# Mutating a minibinder against a plant disease resistance protein

The target is a plant disease resistance protein, possibly just one domain of it. Its site lies near the start of the chain, where strands, loops and a short helical stretch present both hydrophobic and charged side chains.

Target sequence: MTSLATLQIYFFRELKELPSDITKLTALSDLTISDCGKLECLPEQGLEGLSSLRKLFIHSCKSLGSLPDGVRHLTSLQSLTIGGCPMLKERCKQGTGEDWHKIAHVPHVYLI

Starting minibinder, 70 residues: PPEEGYIIVKRRGGPTFEVHFRSNPPYLRRLIEKLEKLKREAKSPEDVELLSFFLRLVRRLLREEEEEEQ

Computed backbone of the complex, before any changes:
Amino acid sequence: MTSLATLQIYFFRELKELPSDITKLTALSDLTISDCGKLECLPEQGLEGLSSLRKLFIHSCKSLGSLPDGVRHLTSLQSLTIGGCPMLKERCKQGTGEDWHKIAHVPHVYLI
Amino acid sequence: PPEEGYIIVKRRGGPTFEVHFRSNPPYLRRLIEKLEKLKREAKSPEDVELLSFFLRLVRRLLREEEEEEQ
Repeated sequence: MTSLATLQIYFFRELKELPSDITKLTALSDLTISDCGKLECLPEQGLEGLSSLRKLFIHSCKSLGSLPDGVRHLTSLQSLTIGGCPMLKERCKQGTGEDWHKIAHVPHVYLI
Repeated sequence: PPEEGYIIVKRRGGPTFEVHFRSNPPYLRRLIEKLEKLKREAKSPEDVELLSFFLRLVRRLLREEEEEEQ
């Protein structure tokens, strides 16, 4: 009767992409991806299967260039933190960022 | 720099699960074998999906490590 609540991935220094199977973890509420310096992309479907996701924390993933379009479908998402990700931070800026429209629905966005 | 990765998993109503990975091919191959066994023995669909994600993650690490050694 247990269900997955939190998944945290740290220091996968050689990981270039995150497996799309992550979108099947529909009970996940908190996702952290940190210090994955060669991670170039998130799944093309943009984590949209994570219908229970409330917190997304992405930190020190310097090779991530954009958010996938599917992030706009994470309607349960309450908090998004992006830190130490210079390309992603620029793309997510309100008003000027090319990816802002994908996260405009999120109540709390922290770019640090 | 650390040669290990970490995965931390918390299940609702269960203990926190923490796994450390060495990024060398012999270790990763043995880990894949263990995860495949755990997946075959898993009793819940949620555990099957979690173990499938772990297997894909570790197999990608193995492939990337083997390519670096070429």

The binder meets this site mainly through its first strand and second helix. Each step makes one mutation in the template, the best design so far. All structures and binding outcomes here are predicted by computer, and none is measured.

## Step 1: F53Y

Q: Binder Phe53, in the second helix, rests against target Leu7, Pro19, Asp21 and Ile22. Would F53Y make the predicted complex more or less stable?

A: Less stable. The model cannot place the mutant reliably. Tyrosine's hydroxyl probably suits this largely hydrophobic patch poorly.

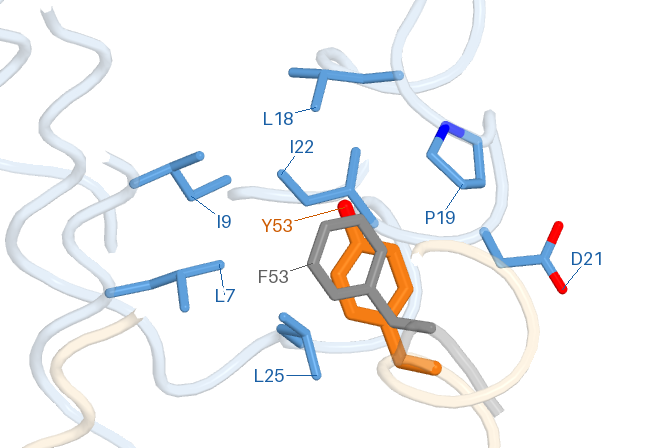
F53Y beside target Leu7, Pro19, Asp21 and Ile22, with the old side chain gray, the new one orange and target residues blue. Each close-up shows one of several predicted models, with close polar atoms joined by dashes; the text goes by what most predictions agree on, which may be fewer bonds.

## Step 2: V9T

Q: Binder Val9, in the first strand, contacts target Leu4. What happens to predicted binding with V9T?

A: It decreases, and the binder's placement becomes uncertain. Threonine has nearly valine's shape, so its polarity is the likely problem.

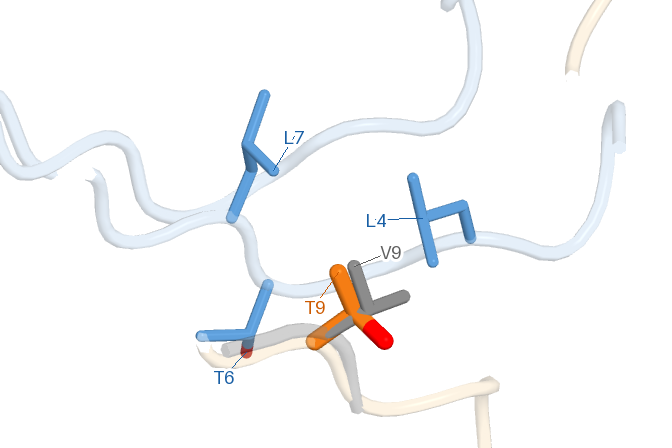
V9T with target Leu4, Thr6 and Leu7.

## Step 3: E64R

Q: Binder Glu64, in the second helix, touches target Glu14, Leu15 and Lys16 and hydrogen-bonds to the Lys16 backbone. How does E64R change predicted binding?

A: It boosts binding. Arg64 gives up Leu15 and Lys16 but forms a salt bridge with Glu14, and binder Glu65 no longer sits close to that like charge. A positive residue plausibly relieves an overly acidic region. E64R enters the template.

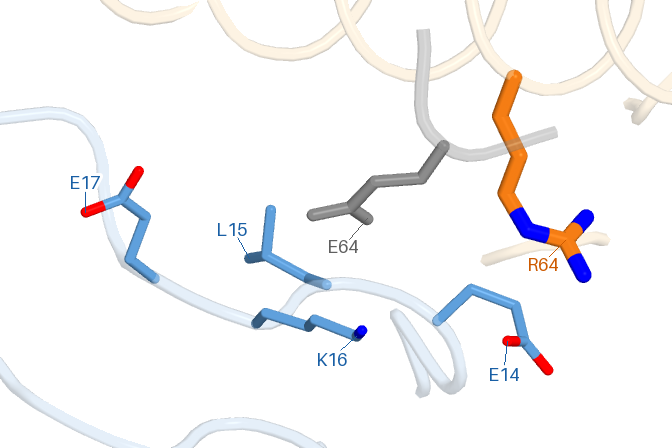
E64R with target Glu14, Leu15 and Lys16.

## Step 4: R11F

Q: Binder Arg11, in the first strand, lies against target Ser3. Would R11F make the binder better?

A: Probably not; it looks worse. Phe11 reaches target Thr2 and Leu4, while binder Glu46 loses its packing against Leu4. The rigid ring may crowd this end of the site.

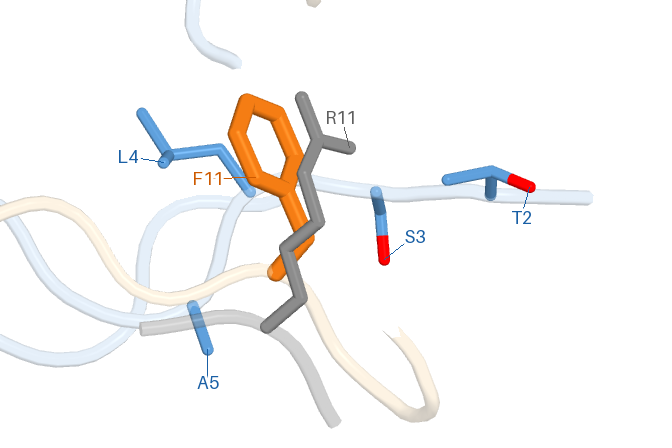
R11F with target Thr2, Ser3 and Leu4.

## Step 5: I7T

Q: Binder Ile7, in the first strand, leans on target Phe12. How would I7T change the modelled interaction?

A: It would weaken it greatly, leaving no dependable binding arrangement. The smaller, polar threonine probably covers the aromatic ring poorly.

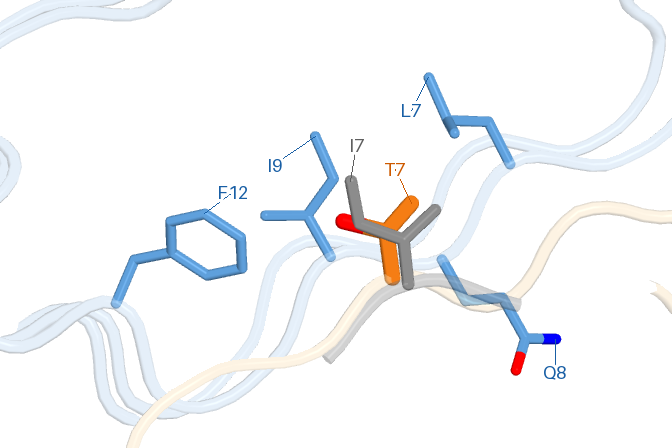
I7T with target Leu7, Ile9 and Phe12.

## Step 6: G5V

Q: Binder Gly5, in the first strand, only grazes target Tyr10, Phe11 and Phe12. With G5V, would the predicted complex be more or less stable?

A: Much less stable, with no convincing placement. Valine may not fit beside these rings, or the backbone may need glycine's flexibility.

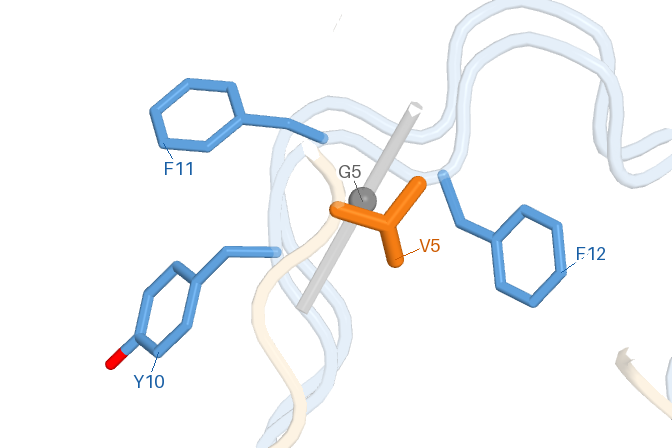
G5V with target Tyr10, Phe11 and Phe12.

## Step 7: K10L

Q: Binder Lys10, in the first strand, makes backbone hydrogen bonds with target Ala5 and Thr6 and rests on Thr6. What does K10L do to predicted binding?

A: Binding decreases sharply, and the model finds no reliable complex. Leucine could make the same backbone bonds, so the contacts do not explain the loss.

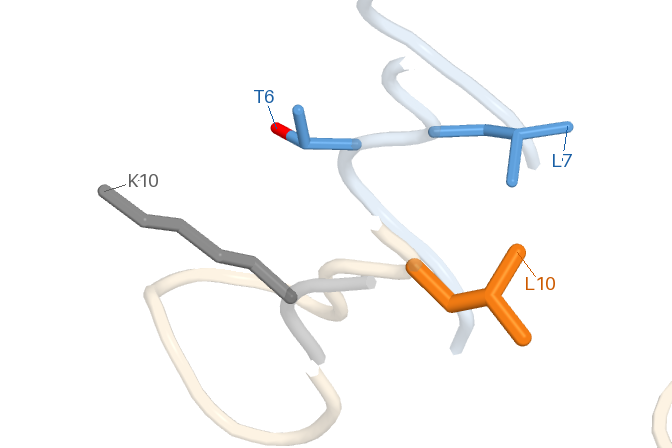
K10L laid onto the earlier design's pose, with target Thr6 and Leu7.

## Step 8: R56Y

Q: Binder Arg56, in the second helix, touches target Pro19. How does R56Y alter predicted binding?

A: It erodes binding severely, and the binder's position is no longer well defined. Arg56 forms a salt bridge with target Asp21 in the starting model, so losing the positive charge may matter.

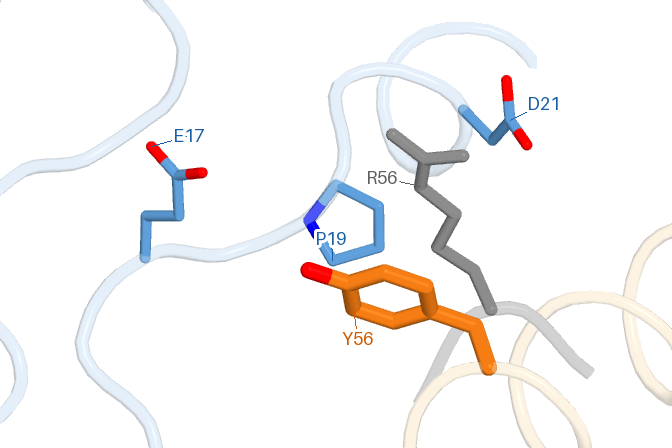
R56Y with target Glu17, Pro19 and Asp21.

## Step 9: L57R

Q: Binder Leu57, in the second helix, sits against target Phe12, Leu15 and Pro19. Would L57R improve the binder?

A: Probably not; it looks far worse, with no trustworthy docking. Arginine likely forces a charge into a hydrophobic cluster.

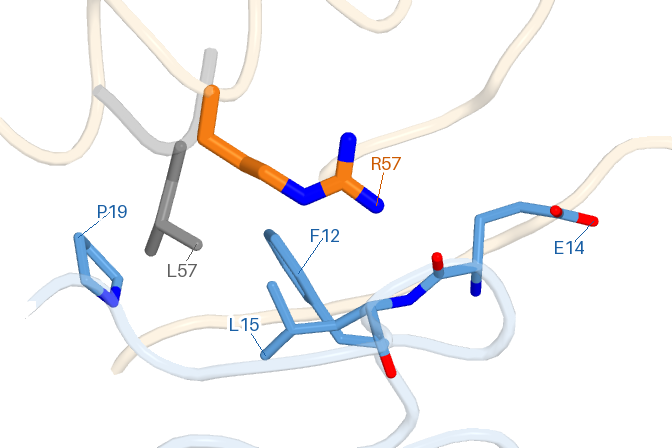
L57R with target Phe12, Leu15 and Pro19.

## Step 10: L57K

Q: Binder Leu57 still contacts target Phe12, Leu15 and Pro19. How would L57K change the modelled interaction?

A: It would weaken it greatly, again leaving the placement uncertain. Lysine is slimmer than arginine, which points to their shared charge as the likely trouble.

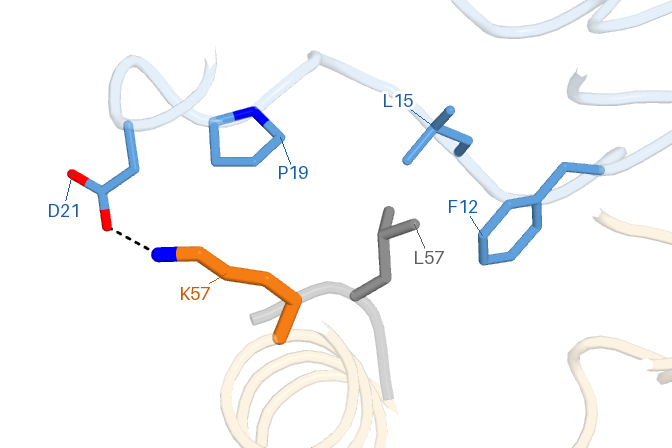
L57K with target Phe12, Leu15 and Pro19.

## Step 11: I7L

Q: Binder Ile7 rests on target Phe12. Would I7L leave the predicted complex more or less stable?

A: Less stable, though the loss is smaller than with threonine. Leu7 keeps Phe12 and adds target Ile9, but binder Glu65 returns near target Glu14 and binder Glu46 loses packing against Leu4. The position seems to need both hydrophobicity and isoleucine's strand-favoring branched shape.

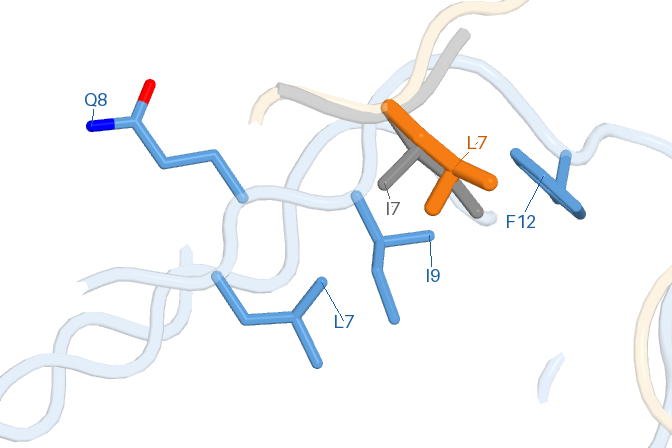
I7L with target Leu7, Ile9 and Phe12.

## Step 12: V9S

Q: In this template, binder Val9 only brushes target Leu4, Thr6 and Leu7. What happens to predicted binding with V9S?

A: It decreases. Ser9 stays just as loosely associated, although binder Ile7 gains contact with target Leu7. As with threonine, a hydroxyl seems unwelcome near the leucines.

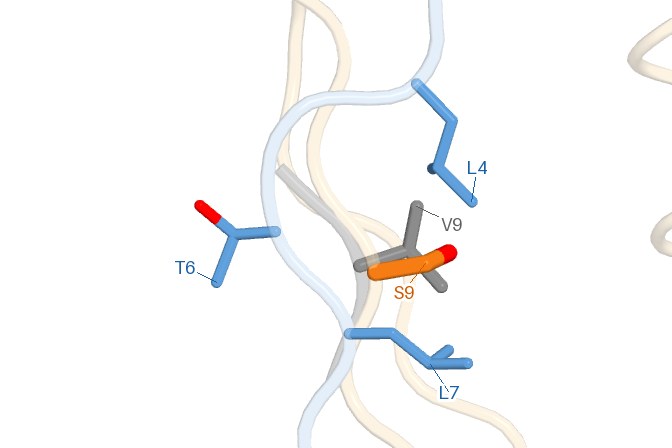
V9S with target Leu4, Thr6 and Leu7.

## Step 13: E3V

Q: Binder Glu3, in the opening loop, makes glancing contact with target Arg13. How does E3V affect predicted binding?

A: It leaves binding about as is. Val3 has no lasting target contact, suggesting a peripheral position. Binder Ile7 picks up target Leu7 and Ile9 without clear benefit, and the template keeps Glu3.

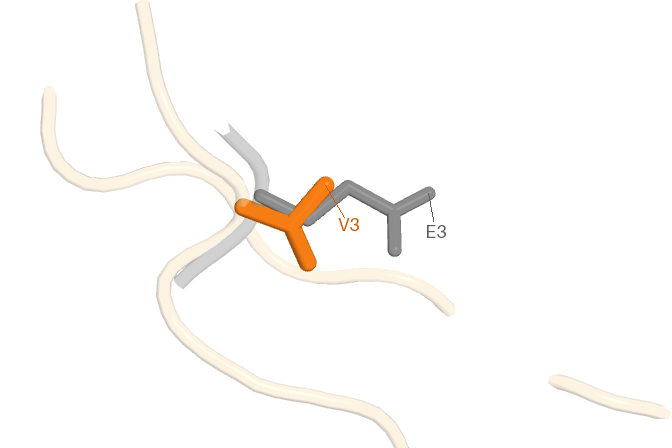
E3V, with no target residue close enough to be drawn.

## Step 14: E46S

Q: Binder Glu46, in the second helix, touches target Ser3 and Leu4 and hydrogen-bonds to the Leu4 backbone. Would E46S make the binder better?

A: Probably, yes: predicted binding improves. Ser46 loses those contacts and only skims target Leu25, while binder Ile7 gains target Leu7 and Ile9. Those gains also accompany the neutral E3V, so they are an incomplete explanation. Removing a long, charged side chain may ease the fit. E46S joins the template.

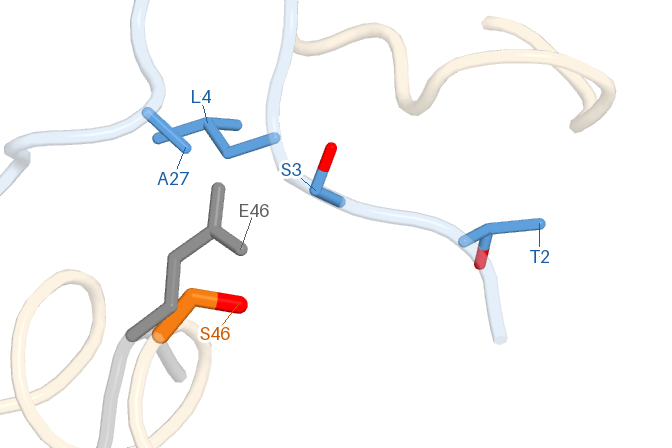
E46S with target Thr2, Ser3 and Leu4.

## Step 15: R11F

Q: With Ser46 in place, binder Arg11 touches target Thr2 and Ser3. How would R11F change the modelled interaction here?

A: It would weaken it. Phe11 keeps both contacts and adds Leu4, but binder Ile7 loses target Leu7. The ring may shift the strand at a cost farther along.

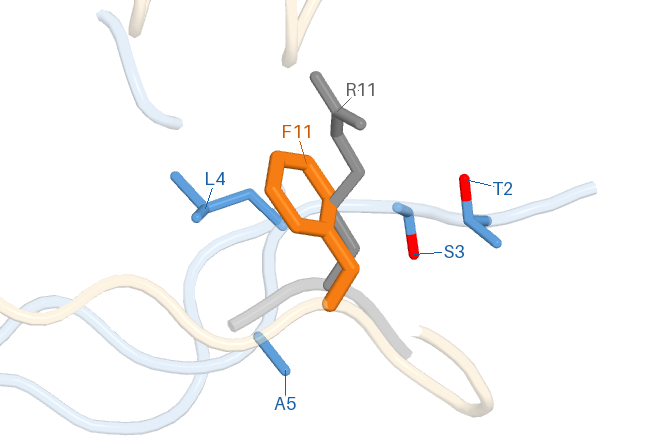
R11F in the Ser46 template, with target Thr2, Ser3 and Leu4.

## Step 16: V9A

Q: Binder Val9 remains in faint contact with target Leu4, Thr6 and Leu7. Would V9A make the predicted complex more or less stable?

A: More stable. Ala9 itself touches little, but binder Ser44 now hydrogen-bonds to target Thr2, and binder Ser46 meets target Ser3. A small side chain may let the binder settle closer, provided it lacks the hydroxyl of serine or threonine, though those were tried in earlier templates. V9A is carried forward.

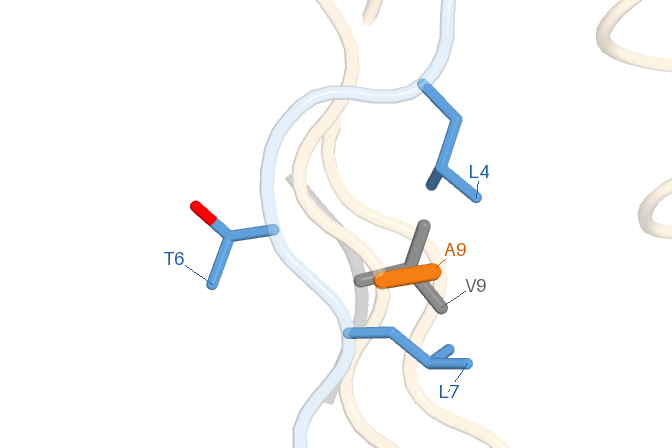
V9A with target Leu4, Thr6 and Leu7.

## Step 17: R11F

Q: With Ala9 in place, binder Arg11 lies against target Leu4. What happens to predicted binding with R11F now?

A: It decreases sharply. Phe11 contacts Ser3 and Leu4, but binder Ser44 loses its hydrogen bonds to Thr2, and binder Ser46 leaves Ser3. The ring seems to disrupt the fit gained with Ala9.

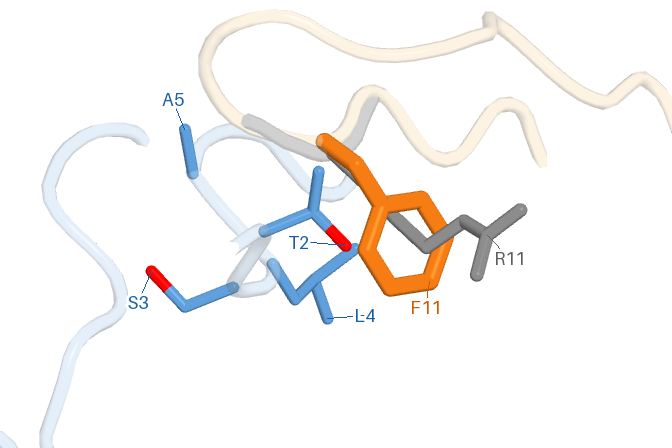
R11F in the Ala9 template, with target Thr2, Ser3 and Leu4.

## Step 18: Y6I

Q: Binder Tyr6, in the first strand, pairs its backbone with target Tyr10 and lies against Tyr10 and Phe11. How does Y6I change predicted binding?

A: It erodes binding heavily. Ile6 keeps the backbone pairing and Phe11 but loses side-chain contact with Tyr10. Binder Ile7 also loses target Leu7 and Ile9, despite new contacts along the helix. The aromatic ring probably helps seat the strand.

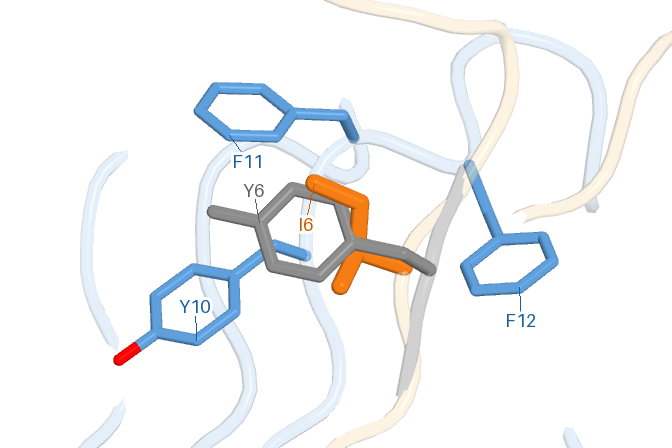
Y6I with target Tyr10, Phe11 and Phe12.

## The final design

The best design carries V9A, E46S and E64R. Its interface is confidently modelled, and it is predicted to bind far better than the start.

Final sequence: PPEEGYIIAKRRGGPTFEVHFRSNPPYLRRLIEKLEKLKREAKSPSDVELLSFFLRLVRRLLRREEEEEQ

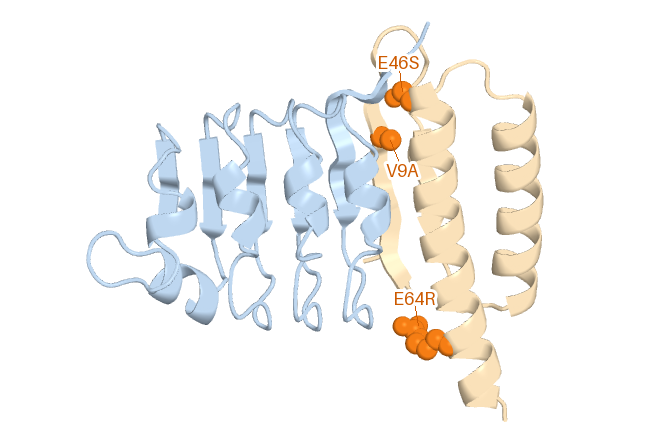
The whole final complex, with the target pale blue, the binder pale orange and the side chains that differ from the start as orange spheres.

## What this target wants

The predictions favor a binder strand that pairs through the backbones of Tyr6, Ile8, Lys10 and Arg12 with the target stretch from Ser3 to Tyr10. Along the binder strand, they prefer glycine at 5, an aromatic ring at 6, isoleucine at 7, a small nonpolar residue at 9, lysine at 10 and arginine at 11.

On the helix, they favor hydrophobic Phe53 and Leu57, which together cover target Ile9, Phe12, Leu15, Pro19 and Ile22, with binder Arg56 beside target Asp21. Small, polar Ser46 suits the start of the target chain, where it hydrogen-bonds to the Leu4 backbone in the final model. Arginine is preferred to glutamate at binder position 64, although its salt bridge with target Glu14 is not a steady feature of that model.

The changes to avoid, on these predictions, are a hydroxyl at binder positions 7, 9 or 53, a positive charge at 57, added bulk at 5, and an aromatic ring at 11 or 56.